Client: The target is a UBC core domain-containing protein from Anaeromyxobacter dehalogenans, possibly just one domain of it: MTPTRRGPNVPLRQVARMRALWPSMKHRLGPPHHRTVVWEGYLQPTPESPRYFIRVTYGPYTLPKVFVLSPKLRTDAPHVYPKDRSLCLYWPEEWRWSDGESIADTIMGWAALWLYYYEVWTATGEWMGPESPHATGTPKSPAVAA

The starting design is a 73-residue minibinder: MSYDRAFRWFERRVERLAERFGLGEELRRRLERVRSAGARPRDYASPLLPFVVALKRGDREAAREALRELFRR

Predicted complex (target, then binder):
């Protein structure tokens, strides 16, 4: 018998799935009445890559956000939101976060893929991932195209 | 498995790039071999990155070496 739970974005559910799939990500909870969670830990898109230390933030009224804390991303990197420097992992016009989604099963994989595209871009000058729908083309993010 | 599907989109772009260097058929053959053996993109993304970099730099020998890594296992 499956227990009934409050909405799928309850921090404990997200924490459990993150621990299972991404054990290097350590979490901390925000103030009790805010129901927020922050993860910090490493992603390494290839064995030759730096170990990127990232922060993932989430709460009941906020979308998940991913920040790269080290090594510092180039200031001219594409697909970074300029206001807070969070990663642009999906296009809201093509995919929407919902309470039923799992950060561990969606956001984290997309962050790893974003870092892979970033490394291609630093070495070649070309972003080989999908382009923004606000550019002249209408590319889809890899996660949305799936 | 949305990572795997999204990575397959990237693979198609890499295949087009490799064709411009005469390596497209070799890349496709090696990718088919590892996929048939059960590999997923997360299993071969590592050697594919240096391959793409080598192609963009015009370093064909480094590109061929990176393709060799796809079959080490």
């Amino acid at each position: 018998m499956t227990p009934t739970r409050r909405g799928p974005n309850v921090p404990l559910r997200q924490v459990a799935r993150m621990r299972a799939l991404w054990p290097s990500m350590k979490h901390r909870l925000g103030p009790p009445h805010h129901r927020t969670v922050v993860w910090e830990g490493y992603l390494q898109p290839t064995p030759e890559s730096p170990r990127y230390f990232i922060r993932v933030t989430y709460g009941p009224y906020t979308l998940p956000k991913v920040f790269v804390l080290s090594p510092k991303l180039r200031t001219d990197a594409p697909h970074v939101y300029p206001k807070d420097r969070s990663l642009c992992l999906y296009w809201p016009e093509e995919w929407r976060w919902s309470d039923g989604e799992s950060i561990a099963d969606t956001i984290m994989g997309w962050a790893a893929l974003w870092l892979y595209y970033y490394e291609v871009w630093t070495a070649t000058g070309e972003w080989m991932g999908p382009e923004s729908p606000h550019a002249t083309g209408t590319p889809k993010s890899p996660a949305v195209a799936a | 498995m949305s990572y795997d599907r999204a990575f397959r989109w990237f693979e198609r772009r890499v295949e087009r790039l490799a064709e411009r260097f005469g390596l497209g058929e070799e890349l496709r053959r090696r990718l088919e071999r590892v996929r048939s053996a059960g590999a997923r993109p997360r299993d071969y993304a590592s050697p594919l990155l240096p391959f793409v970099v080598a192609l963009k730099r015009g370093d064909r020998e480094a590109a061929r070496e990176a393709l060799r890594e796809l079959f080490r296992r």

Where do they meet?

Consultant: The target offers a largely hydrophobic helical face, including Leu113, Tyr116, Tyr117 and Val120, flanked by loops carrying Thr46, Glu48 and the stretch from Glu126 to Glu131. The binder covers it with its first helix, which bears Tyr3, Phe7, Phe10 and Arg13, and its third, which bears Ala45, Leu49 and Lys56. Every structure and change in binding here is computed, not measured.

Client: What happens with R13K and Y44L?

Consultant: Predicted binding stays about level, so the start remains the incumbent, the best design so far. Lys13 keeps arginine's salt bridge to target Glu126 and its contact with Met128, adding a hydrogen bond to the Trp127 backbone. Binder position 44 has no steady target contact as either residue.

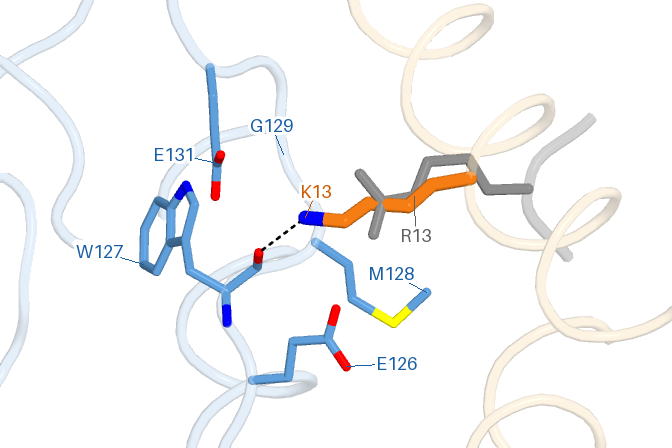
R13K near target Glu126, Trp127 and Met128, with the old side chain gray, the new one orange and target residues blue. Throughout, dashed lines are the polar contacts of just the one model drawn; the text follows the consensus of the predictions, so the two can differ.

Client: And W9R with R35S?

Consultant: No real difference in binding is expected, and the incumbent stays. Trp9 lies against target Gly129 and Pro130, whereas Arg9 finds no lasting partner, which suggests that contact is dispensable. Position 35, in the binder's second helix, does not engage the target before or after.

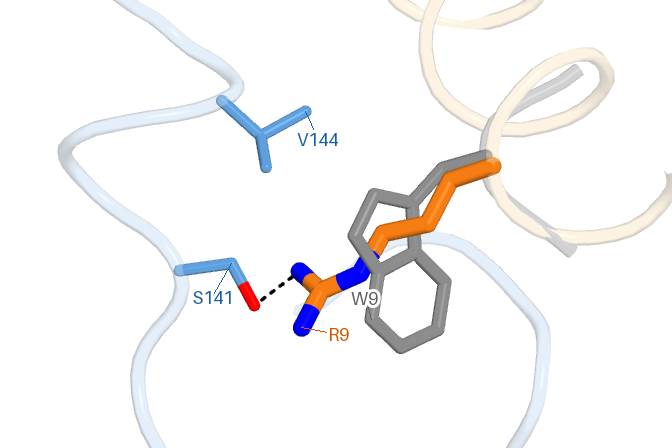
W9R near target Ser141 and Val144, with the old binder laid onto the new pose.

Client: What about K56M, in the third helix?

Consultant: It is expected to be a weaker binder and is dropped. Lys56 rests against target Thr124 and forms a salt bridge with Glu126. Methionine is similarly long but uncharged, so the lost pairing is a plausible cause, though the mutant's placement is too uncertain to confirm it.

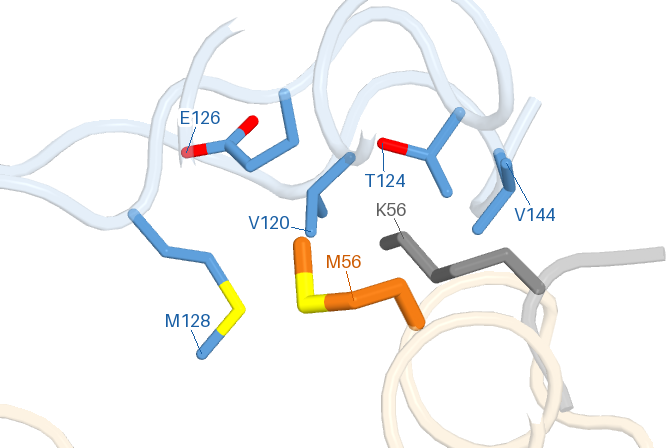
K56M near target Thr124, Glu126 and Met128.

Client: How do A6N and L49M fare together?

Consultant: This mutant is expected to be a much stronger binder and becomes the incumbent. Ala6 touches only target Pro142, while Asn6 nestles among Trp110, Leu113 and Pro130 and hydrogen-bonds to Tyr117 through both side chain and backbone. Met49 keeps leucine's contact with target Tyr116 and Val120 and reaches Glu119, giving up Thr46 and a backbone bond to Tyr116. Asparagine's polar fit is an attractive explanation, but either change could contribute.

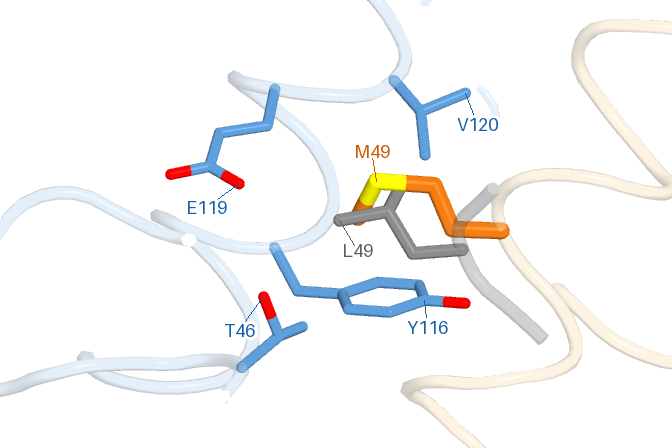
L49M among target Thr46, Tyr116, Glu119 and Val120.

Client: What do Y3W and R13F do?

Consultant: A far weaker binder is expected, so neither is kept. In the incumbent, Tyr3 covers target Gly109 and Leu113, while Arg13 touches Met128 and donates hydrogen bonds to the Trp127 and Gly129 backbone. Phenylalanine's ring cannot make those bonds, and tryptophan adds bulk. With no reliable arrangement predicted for the mutant, the blame cannot be assigned.

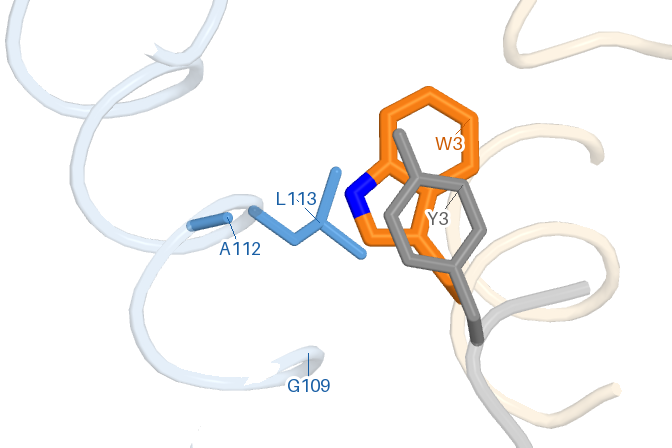
Y3W beside target Gly109, Ala112 and Leu113.

Client: And V14A, in the first helix?

Consultant: It is expected to bind more weakly, and valine stays. Val14 only grazes target Met128, and alanine loses that touch. Since contacts are gained elsewhere, the interface explains little; valine may help support the binder's own fold.

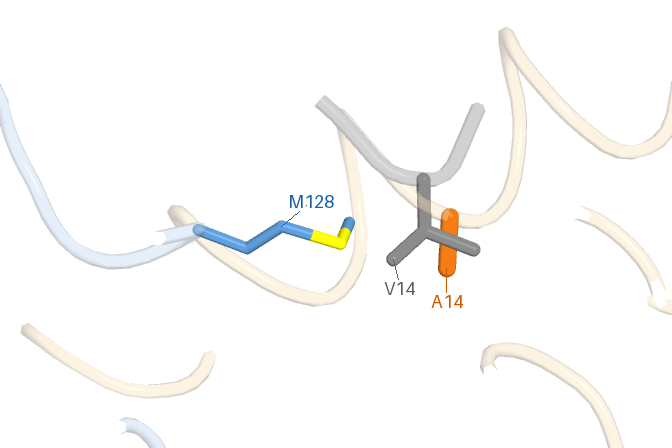
V14A near target Met128.

Client: What comes of L17M with L48Y?

Consultant: The mutant is expected to be a much weaker binder and is set aside. Met17 meets target Met128 more fully than Leu17 does, while binder position 48 only brushes target Tyr116 as either residue. These contacts do not account for the loss, though replacing the leucines might disturb packing between the binder's helices.

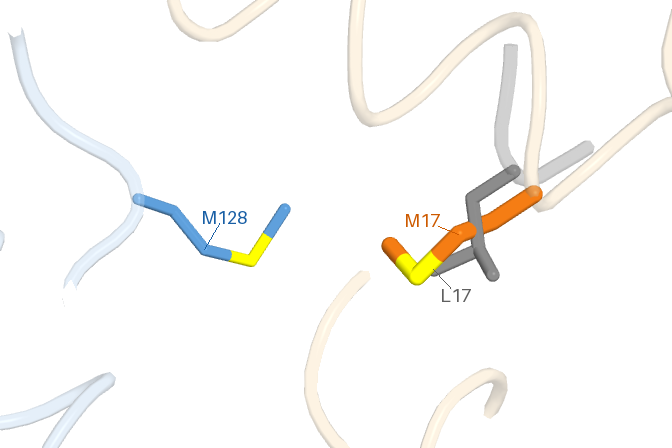
L17M near target Met128.

Client: What about N6W?

Consultant: Expect a far weaker binder, so Asn6 remains. Tryptophan still touches target Leu113 and Pro130, but loses Trp110 and the hydrogen bonds to Tyr117. This spot seems to favor a compact polar group over a large ring, despite its hydrophobic surroundings.

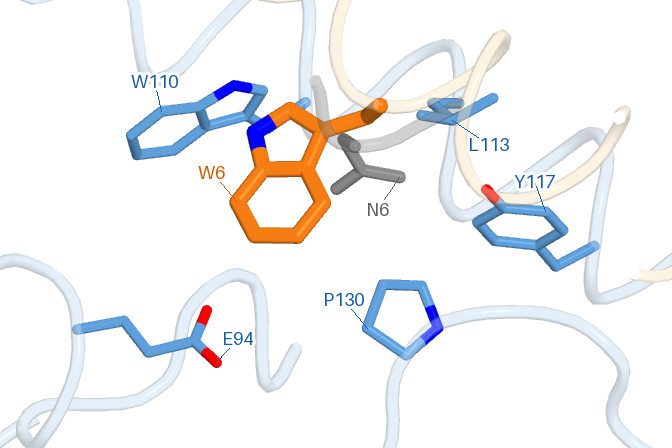
N6W among target Trp110, Leu113, Tyr117 and Pro130.

Client: And R13Q?

Consultant: That is expected to be a weaker binder, leaving the incumbent in place. Glutamine loses arginine's hydrogen bonds to the target's Trp127 and Gly129 backbone and scarcely reaches Met128. Shorter and neutral, it is probably a poorer match for a loop offering carbonyl oxygens and glutamates.

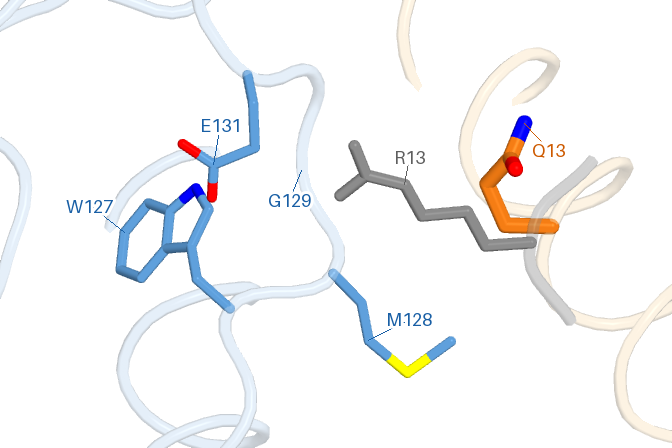
R13Q beside target Trp127, Met128 and Gly129.

Client: How about R13K with A45L?

Consultant: This one is expected to be a stronger binder, and both changes carry forward. Lys13 holds on to target Trp127 and Met128, exchanging the Gly129 bond for a salt bridge with Glu131. Leu45 preserves alanine's contact and backbone bond with target Tyr116 and extends to Thr46 and Leu113. The added hydrophobic coverage may help, but the two changes are not separated here.

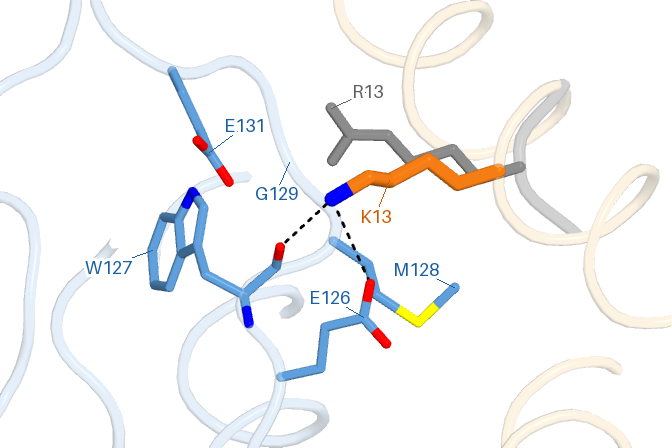
R13K beside target Trp127, Met128, Gly129 and Glu131.

Client: What follows from L45P and S46A?

Consultant: Predicted binding is far weaker, so the pair is discarded. Binder Pro45 keeps its hold on target Tyr116 but loses Thr46 and Leu113; proline also constrains the backbone and lacks the amide hydrogen a helix normally uses. Ala46 trades serine's hydrogen bond to target Glu48 for a touch on Thr46. Either loss could matter.

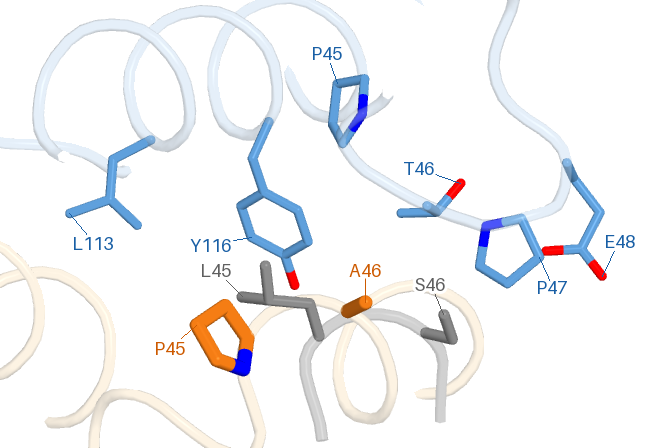
L45P and S46A near target Thr46, Glu48, Leu113 and Tyr116.

Client: And W9L with M49R?

Consultant: The mutant is expected to bind about as well as the incumbent, which stays. Leu9 retains target Pro130 but lets go of Gly129 and Glu131. Arg49 still lies along target Tyr116 and loses Val120, while forming salt bridges with Glu48 and Glu119 and a hydrogen bond to Thr46. These polar gains may merely offset lost packing and the cost of shedding water.

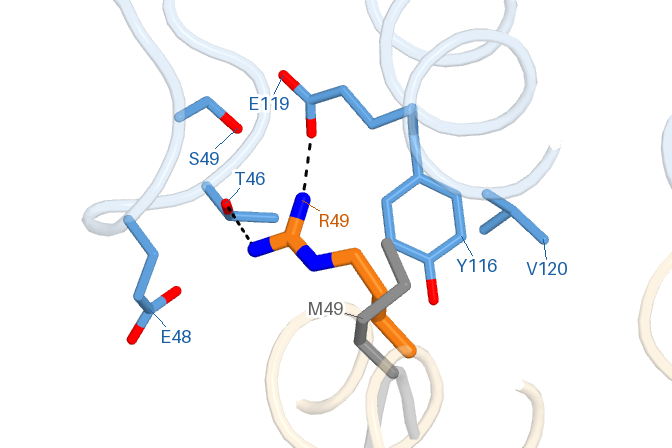
M49R among target Thr46, Glu48, Tyr116 and Glu119.

Client: What does Y3V do?

Consultant: Binding is expected to be essentially unchanged, and Tyr3 is retained. Valine still meets target Gly109 and touches Trp110 in place of Leu113. Apparently a small hydrophobic side chain serves as well as the ring here.

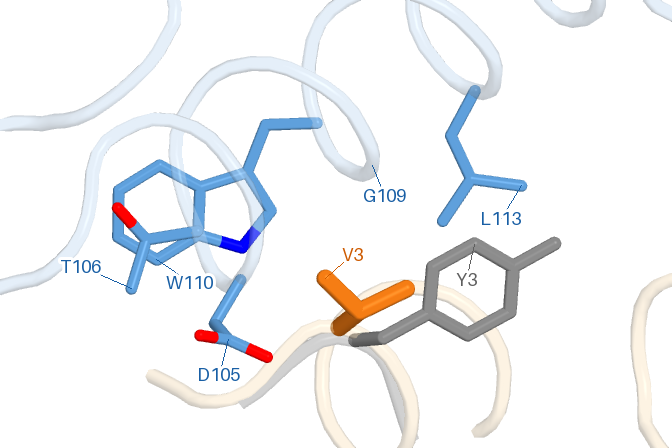
Y3V near target Gly109, Trp110 and Leu113.

Client: And N6R?

Consultant: It is expected to be a much weaker binder and is not adopted. Arginine reaches out to a salt bridge with target Glu94, a hydrogen bond to the Leu89 backbone and a contact with Trp110. However, it gives up Leu113, Pro130 and the side-chain bond to Tyr117, and binder Lys13 loses its pairing with target Glu131. As with tryptophan, a larger residue seems unable to replace asparagine's close fit.

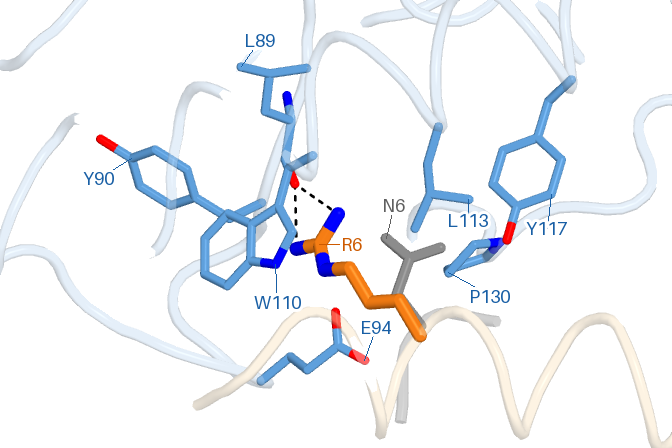
N6R among target Leu89, Glu94, Trp110 and Tyr117.

Client: What about S2A with F10W?

Consultant: A far weaker binder is expected, and the incumbent stands. Ser2, in the binder's opening loop, only skims target Trp110, whereas Phe10 sits centrally against Tyr116, Tyr117 and Met128. Crowding by the larger indole is a reasonable guess, but the changes come together and the mutant has no dependable predicted placement.

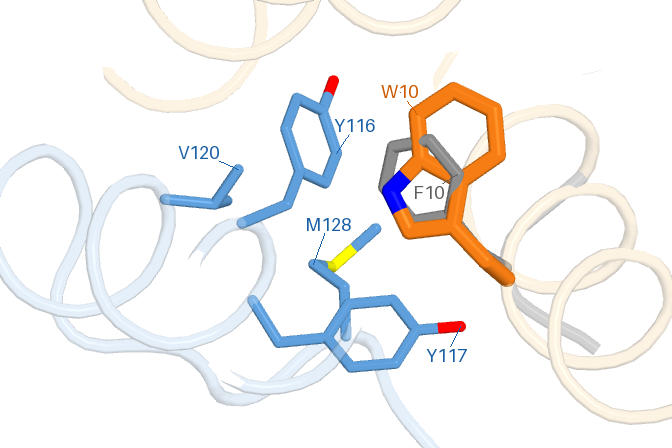
F10W among target Tyr116, Tyr117, Val120 and Met128.

Client: How do F7L and L45F turn out?

Consultant: Together they are expected to make a weaker binder, so both are left behind. Leu7 touches target Leu113 as Phe7 does. Phe45 keeps target Leu113 and Tyr116 but loses Thr46, and neighboring binder Ser46 loses its bond to target Glu48. The flat ring may fit less well than leucine, though F7L could share the cost.

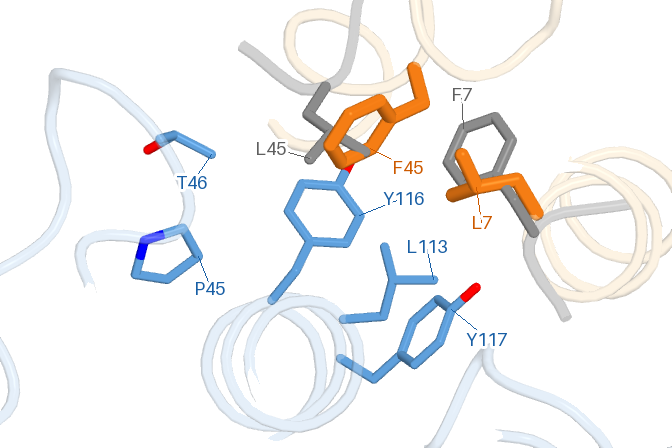
L45F and F7L near target Thr46, Leu113 and Tyr116.

Client: And Y44L by itself?

Consultant: It is expected to be a stronger binder and takes over as the incumbent. Neither side chain makes lasting contact with the target, so the contacts offer no explanation. An effect on the binder's third helix is possible. Its earlier pairing with R13K shows no gain, so the benefit may depend on the surrounding sequence.

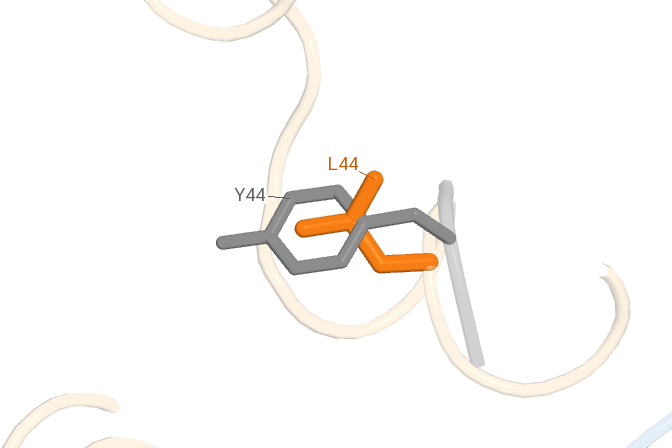
Y44L, with no target residue close enough to be drawn.

Client: What about S46A alone?

Consultant: Expected binding is much the same, and Ser46 stays. Alanine again swaps the hydrogen bond to target Glu48 for contact with Thr46. That bond therefore looks optional, which points to proline as the main trouble in the L45P and S46A mutant.

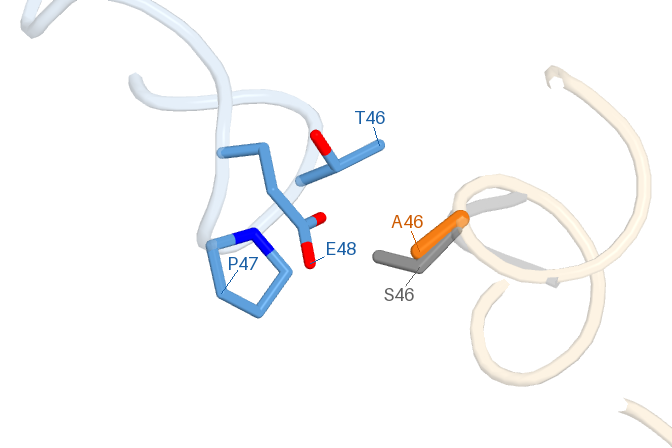
S46A beside target Thr46, Pro47 and Glu48.

Client: Which design is best overall?

Consultant: The one carrying A6N, R13K, Y44L, A45L and L49M. Its interface is predicted with confidence, and it is expected to be a far stronger binder than the start: MSYDRNFRWFERKVERLAERFGLGEELRRRLERVRSAGARPRDLLSPLMPFVVALKRGDREAAREALRELFRR

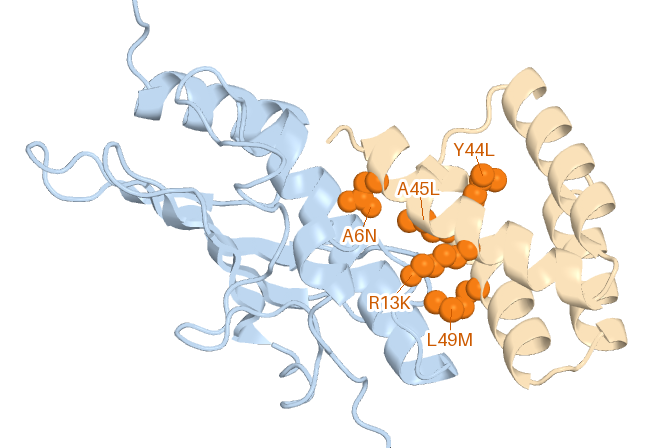
The whole final complex, with the target pale blue, the binder pale orange and side chains that differ from the start as orange spheres.

Client: So what does this target want from a binder?

Consultant: The predictions favor a hydrophobic center with well-placed polar groups around it. Binder Phe10, Leu45 and Met49 surround target Tyr116, and between them also cover Leu113, Tyr117, Val120 and Met128. Position 6 favors compact asparagine, hydrogen-bonded to target Tyr117. Positive side chains suit the target's acidic loop: lysine or arginine at binder position 13, and lysine at 56, facing Glu126. Leucine is preferred at 44 in this final setting, for reasons the contacts leave open.

There appears to be latitude at binder positions 3, 9 and 46, and 49 can take arginine, at least alongside Leu9. The predictions argue against large residues at 6, neutral replacements at 13 or 56, alanine at 14 and probably proline at 45. From paired changes only, they also caution against tryptophan at 3 or 10, phenylalanine at 45, and replacing Leu17 and Leu48 together.